# Side-chain replacements in a minibinder against a Nocardia immunity protein

The target was immunity protein 51 of a Nocardia polymorphic toxin system, or possibly one domain of it: MRKHCDRYGGNVPHDSTPASEPVLLSLSVPTPERADLVHELVRPPSANPQAPVLDLDLPDVEVAEFLVGAAHSDTGFVASTESGARAVAVVAATVAALCGEDIRTALTSPDIEFLRGLSAPAVQALREVLLAIETTRPDEVNAALRVLVPGP

The starting design was a 77-residue minibinder with three helices: GIRSELDFALRRIREAERAYASGRASREEARRALNAVYRLYEILEAQPEQVIRTPEEARMFEELARRYRALNRRLNQ

Computed backbone of the complex, before any changes:
Amino acid sequence: MRKHCDRYGGNVPHDSTPASEPVLLSLSVPTPERADLVHELVRPPSANPQAPVLDLDLPDVEVAEFLVGAAHSDTGFVASTESGARAVAVVAATVAALCGEDIRTALTSPDIEFLRGLSAPAVQALREVLLAIETTRPDEVNAALRVLVPGP
Amino acid sequence: GIRSELDFALRRIREAERAYASGRASREEARRALNAVYRLYEILEAQPEQVIRTPEEARMFEELARRYRALNRRLNQ
Repeated sequence: MRKHCDRYGGNVPHDSTPASEPVLLSLSVPTPERADLVHELVRPPSANPQAPVLDLDLPDVEVAEFLVGAAHSDTGFVASTESGARAVAVVAATVAALCGEDIRTALTSPDIEFLRGLSAPAVQALREVLLAIETTRPDEVNAALRVLVPGP
Repeated sequence: GIRSELDFALRRIREAERAYASGRASREEARRALNAVYRLYEILEAQPEQVIRTPEEARMFEELARRYRALNRRLNQ
């Protein structure tokens, strides 16, 4: 059974330099067992974006096409929305893109339990791709995202 | 789908294993192959049964995990 995963990559991007340490050795560094998926995820809109911005008001087919590209890119992206439901959807869809699941299905039917079960290394892998959700409605978006936080 | 992602990752790791073992690839080149599949591995490793649905997919993921860990161990020698 190979599910203990003190995983690598907490501090190693997917495009490691030649001098990068092996990711599994980095996993022996103490890393929180459960990272907060939504920690500092939501922020106000940036006037000077430093990463590609995905507008979640686009049709799902265009969102899905973007996410296929983002899953294979080393730069990460920022999502933009005023909808808490779309914020939850993009988290699920980004994970689906990373693991080859149906992105359009993840957008319309997010798998909340799967997201709540992500390990700390999996959360980090996700957050290297989905850098932030930008919104002018942070209270509403953060409130919707709380469903993703494991709780008592 | 997930089968094609697993197939792609397995091809990438097997190629890196062969190239590193034969001296055609450096440690750094093999590490880049590990990094290219690390997100898929980590997303699935914690909850494989939530995504892995067929016996073939399960066999493919088990092989991926085994080869990923083995190559990583060799590169950390």

The target site combined a hydrophobic patch (L98, C99, F114), a helical face (P121, A125, E128, V129) and loops with exposed backbone around S73, G100 and G117. Binder helix 2 lay across it, presenting Y38, R39, L40, E42 and I43. In the following binder loop, Q47, Q50 and V51 gathered around target F114, and R53 formed a salt bridge with target E101. Binder I2 and E5, in helix 1, met target G100.

All structures here were predicted, and every effect on binding was computed from the modelled interfaces, not measured.

## Helix 3 and the end of helix 2

The first variant, E62N, underperformed the starting design in silico. Binder E62 sat in helix 3 without any lasting target contact, yet with a shorter, neutral asparagine there, the binder could not be placed reliably on the target. The contacts did not explain why.

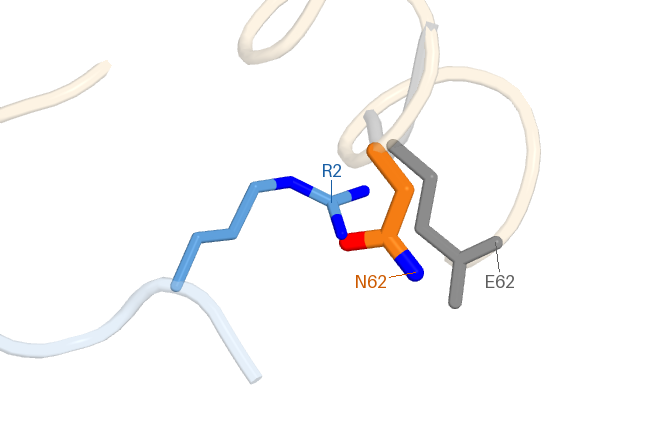
E62N overlaid on the earlier pose near target R2, with the old side chain in gray, the new one in orange and the target's residues in blue. Only one of the repeated predictions is pictured each time, with dashes for its possible hydrogen bonds; the text follows the consensus of the predictions, so the two can differ.

E42R, also made from the starting design, was predicted to impair binding. Binder E42 had rested against target P121, while the arginine variant had no dependable binding mode. Reversing the charge and lengthening the side chain may both have suited this edge of the site poorly.

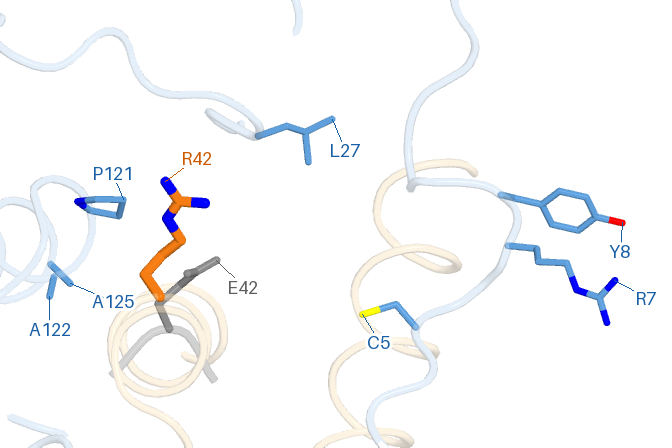
E42R, with target residues including R7, Y8, P121, A122 and A125.

A46S outperformed the starting design by a wide margin in silico and became the best design so far. Binder A46, at the end of helix 2, had only grazed target G117 and S119, whereas serine hydrogen-bonded to the backbone of both. The binder shifted, and its E5 lost contact with target G100. Loops often leave backbone polar groups available, and serine probably helped by offering them a hydroxyl with very little added bulk.

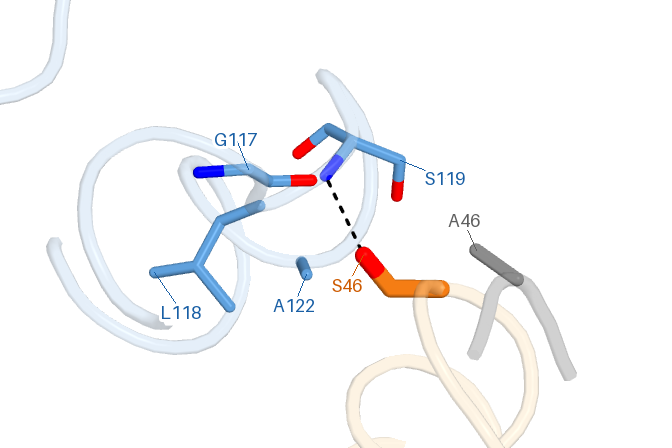
A46S beside target G117, L118, S119 and A122.

## The chain ends and helix 3

With S46 carried forward, the pair I2V and Q77W was predicted to destabilize the complex severely. Binder I2 had shared a main-chain hydrogen bond with target G100, and the C-terminal Q77 had no regular partner on the target. The variant gave no trustworthy pose. Valine can in principle make the same backbone bond, but neither replacement was tested alone, so the loss could not be assigned to either.

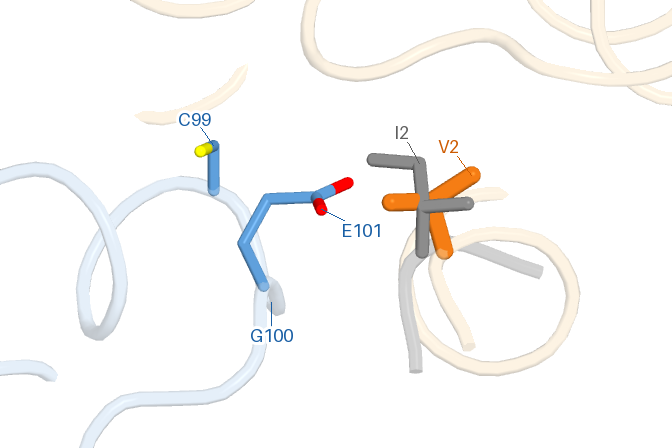
I2V superimposed on the earlier pose, with target C99, G100 and E101.

E62I greatly underperformed the best design so far in silico. Once again, replacing a glutamate with no persistent target contact left the binder's placement uncertain. Both asparagine and isoleucine removed a negative charge, so an indirect electrostatic role was possible, though no contact demonstrated one.

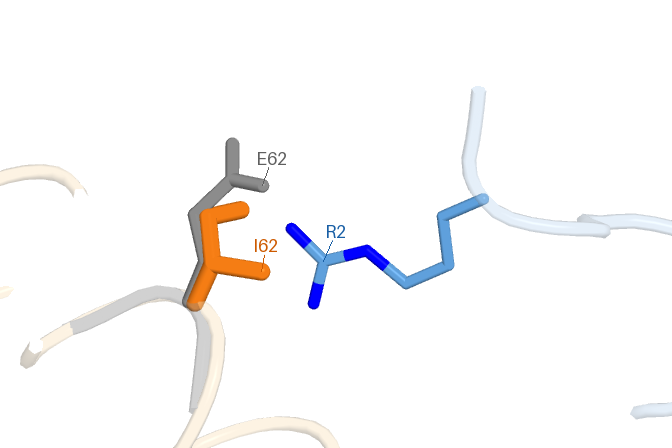
E62I laid onto the earlier pose, with target R2.

## Helix 2 and the following loop

S46L was predicted to impair binding sharply. Leucine lacks the hydroxyl through which binder S46 could bond to the backbone of target G117 and S119, and no convincing complex emerged. A branched hydrocarbon was probably both too large and too nonpolar for a position so close to the target main chain.

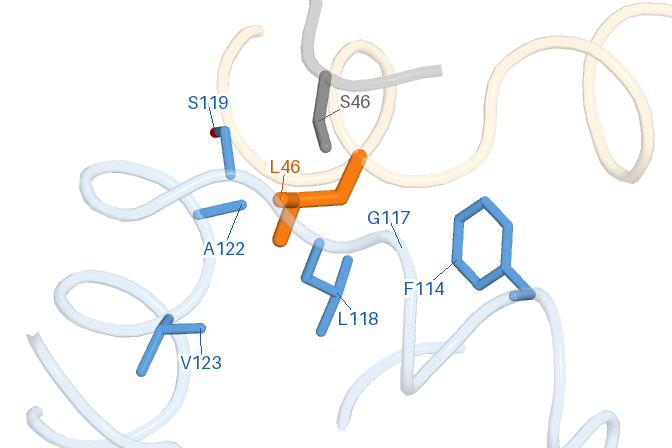
S46L on the earlier pose, with target residues including G117, L118 and S119.

Combining R39T with S46A produced a variant that underperformed heavily in silico. Binder R39 had lain against target L98, A125 and V129, hydrogen-bonded to the S73 backbone and, in the best design so far, formed a salt bridge with E128. The variant had no well-defined pose. Undoing the favorable serine plausibly contributed, but threonine may have added its own cost, since beta-branched residues tend to fit helices poorly.

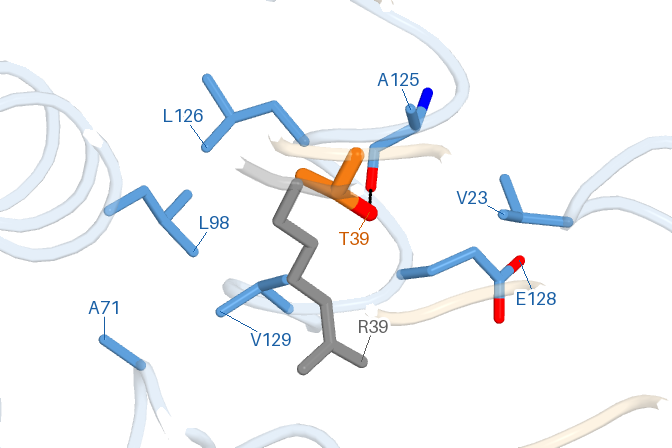
R39T, with target residues including L98, A125, E128 and V129.

V51Y was predicted to destabilize the complex substantially. The binder's valine had nestled against target E101 and F114, and with tyrosine the docking became uncertain. A long aromatic side chain may simply have exceeded the room available between the binder loop and the target.

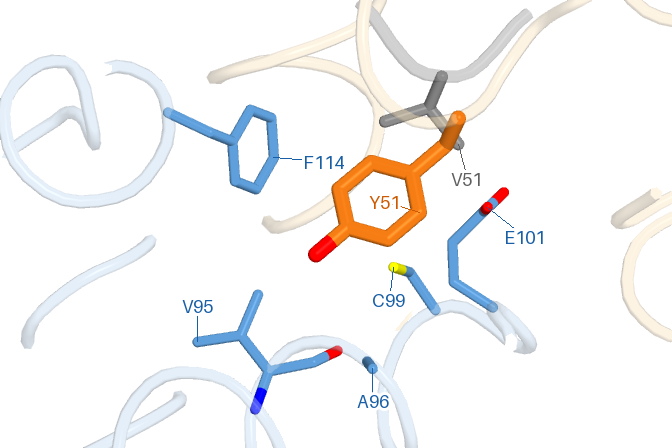
V51Y overlaid on the earlier pose, with target residues including C99, E101 and F114.

The I43R variant also underperformed by a large margin in silico. Binder I43 had sat among target V95, L98, C99 and F114, at the hydrophobic center of the site, and the arginine version found no reliable fit. The likely reason was the cost of burying a charged group among side chains that could not replace its lost water.

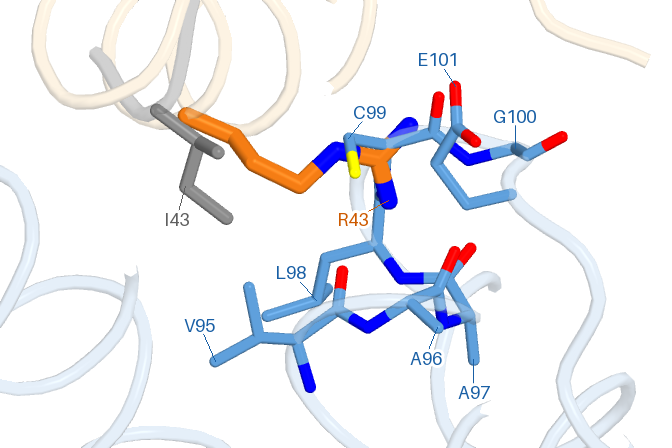
I43R placed on the earlier pose, with target residues V95 through E101.

Q50F was predicted to impair binding severely. Binder Q50 had leaned on target F114, so a second aromatic ring might have seemed compatible, but the modelled complex became unreliable. Ring stacking needs the right geometry, and a flexible, polar glutamine may have been easier to accommodate in this loop.

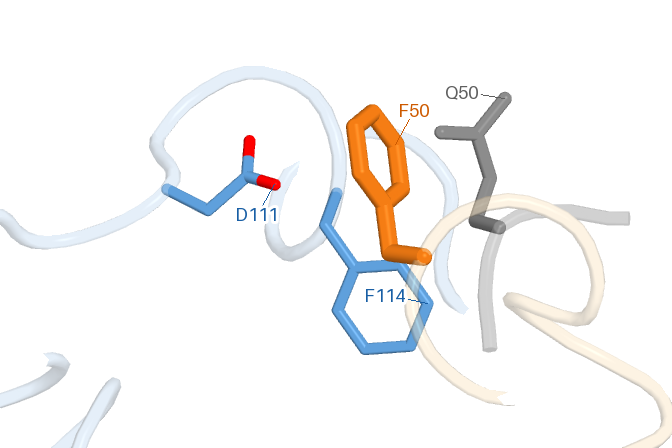
Q50F superimposed on the earlier pose beside target D111 and F114.

## Arginines in helix 3 and the loop

R69Y underperformed the best design so far in silico. Neither arginine nor tyrosine at this helix 3 position held a consistent contact with the target. The binder's pose moved, but no direct interaction accounted for the result.

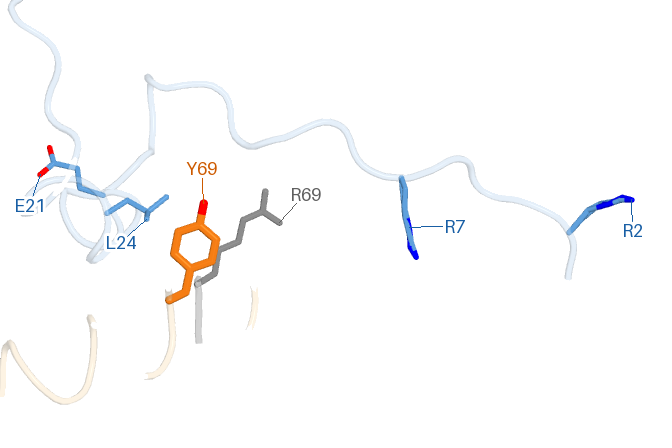
R69Y, with target R2, R7, E21 and L24.

R53S was predicted to destabilize the complex greatly. Binder R53 had paired with the carboxylate of target E101, which a short, neutral serine could not do, and the variant lacked a credible pose. The salt bridge may have helped hold the binder loop beside the hydrophobic patch. The best design so far still carried only A46S.

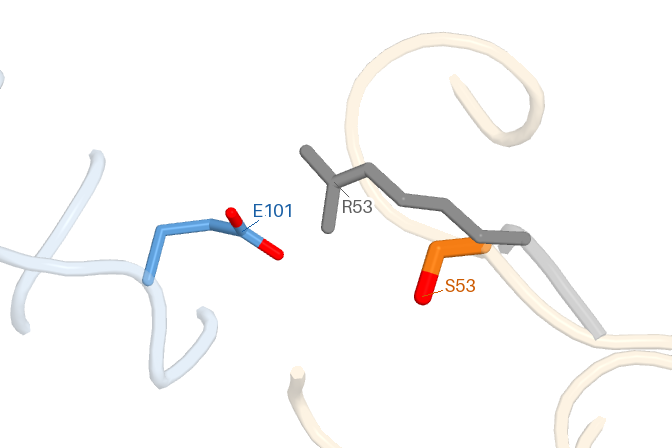
R53S laid onto the earlier pose, opposite target E101.

## Around target L98 and F114

The double replacement R39A and V51A was predicted to improve binding, and this variant became the best design so far. Binder A39 kept contact with target L98 but gave up the arginine's other interactions, including its hydrogen bond and salt bridge. Binder A51 still touched target F114 but no longer E101.

The pose also shifted. Binder E5 gained a hydrogen bond to target H72 and contacts with C99 and G100, while binder I2 lost its backbone bond to target G100. Arginine is costly to desolvate and immobilize, so its many contacts may have been worth less than they appeared, although this variant alone could not separate the two replacements.

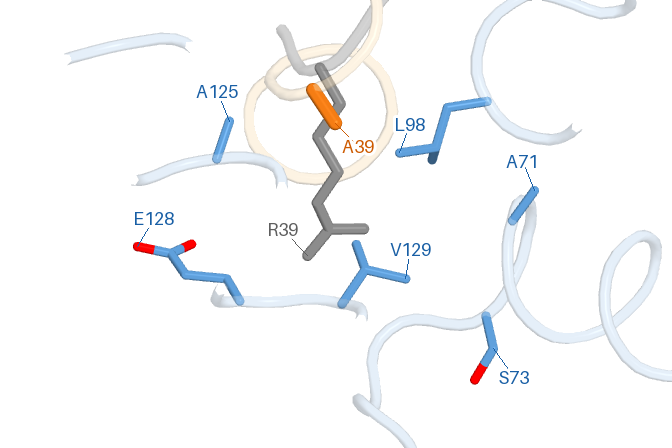
R39A, with target A71, S73, L98, A125, E128 and V129.

A51V, which restored the valine while keeping A39 and S46, strongly outperformed that variant in silico and was carried forward. Valine reached target C99 as well as F114, probably filling space that alanine had left empty. In another shift of pose, binder I2 formed a main-chain hydrogen bond with target C99, and binder E5 and F8 settled against target H72. Binder I43 lost contact with target C99. Binder S46 lost its bond to target G117 and its packing against S119, but kept the hydrogen bond to the S119 backbone.

This comparison untangled the previous pair. With valine back, R39A was the only difference from the A46S design, so the earlier predicted gain apparently came from R39A in spite of V51A.

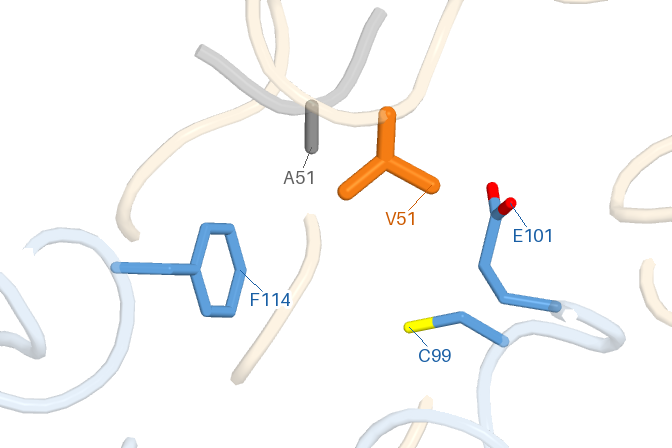
A51V beside target C99, E101 and F114.

## Helix 2 and the flanks of the interface

Together, S46Q and Y68M were predicted to impair binding greatly. Binder S46 had bonded to the backbone of target S119, Y68 in helix 3 had no sustained target contact, and the variant could not be positioned with confidence. Glutamine can form hydrogen bonds but may have been too long here, in keeping with the leucine result. An effect of Y68M on the binder's own fold could not be excluded.

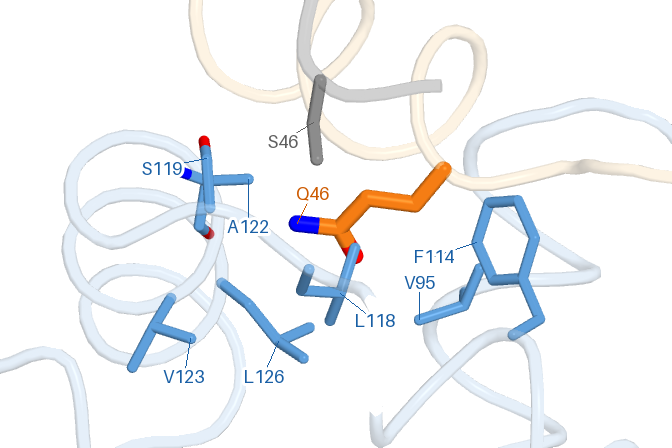
S46Q on the earlier pose, with target residues including F114, L118, S119 and A122.

A39W underperformed the best design so far by a wide margin in silico. Binder A39 had fitted against target L98 and A125, whereas tryptophan yielded no settled arrangement. Although those neighbors were hydrophobic, the rigid indole probably kept helix 2 from seating. The original arginine, also large, could at least bend toward polar partners.

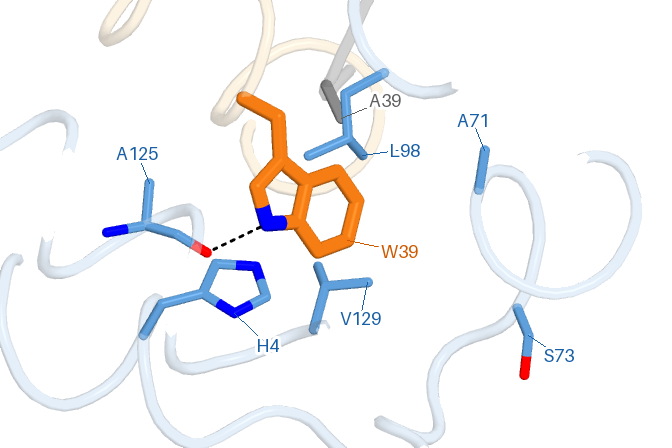
A39W, with target residues including S73, L98, A125 and V129.

I2W combined with R53H was predicted to destabilize the complex severely. Binder I2 had both touched target C99 and bonded to its backbone, and binder R53 had paired with target E101. The variant adopted a different pose, in which binder W2 lay against target A85, V88, A144 and V147 and hydrogen-bonded to the A144 backbone, while binder H53 had no stable partner. The tryptophan's new contacts thus belonged to another, less favorable binding mode. Losing the salt bridge echoed R53S, but either replacement could have driven the move.

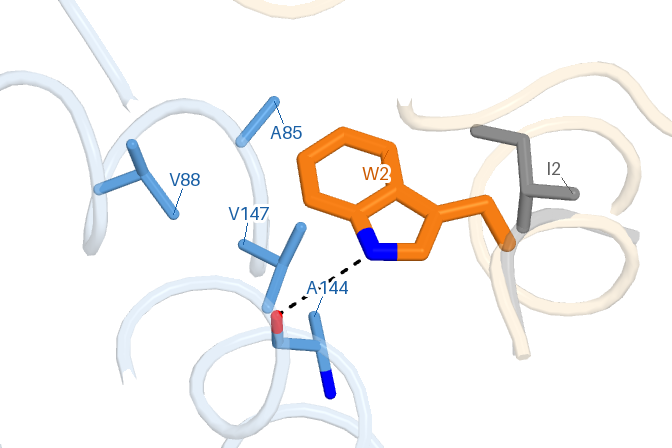
I2W with the old binder laid onto the new pose, beside target A85, V88, A144 and V147.

## The interface as a whole

The best design overall carried R39A and A46S, had a confidently predicted interface and far outperformed the starting design in silico: GIRSELDFALRRIREAERAYASGRASREEARRALNAVYALYEILESQPEQVIRTPEEARMFEELARRYRALNRRLNQ

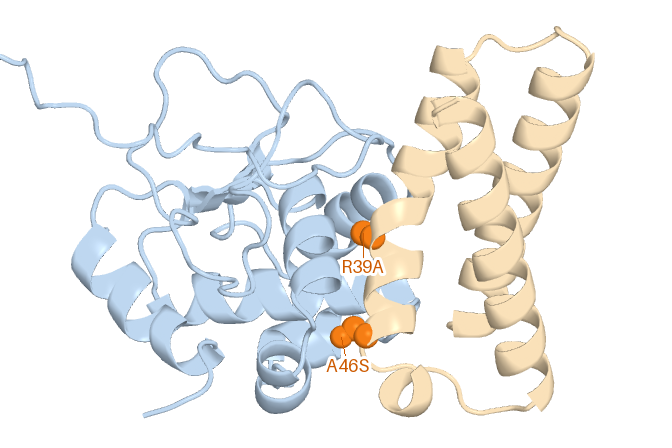
The final complex, with the target in pale blue, the binder in pale orange and the side chains changed by R39A and A46S as orange spheres.

The predictions favored a binder that laid compact nonpolar side chains from helix 2 on the target's hydrophobic patch. Binder I43 met target V95, L98, F114 and L118, binder L40 covered target C99, and a small alanine at 39 fitted against target L98 and A125. Binder Y38 and E42 lined the target helix around A125. At binder position 46, serine was preferred, being small and able to hydrogen-bond to the target's loop backbone.

In the binder loop, the favored arrangement had Q47 and Q50 against target F114, a medium-sized valine at 51 and an arginine at 53 paired with target E101. On the other flank, binder G1 and I2 bonded to the backbone of target G100 and C99, binder E5, F8 and R12 surrounded target H72, and binder R32 and A36 touched target D74.

The predictions disfavored a positive charge at binder position 42 or 43, bulky side chains at 39, 46 or 51, phenylalanine at 50 and loss of the R53 salt bridge. They also favored leaving binder E62 and R69 alone, even though neither had a steady contact with the target.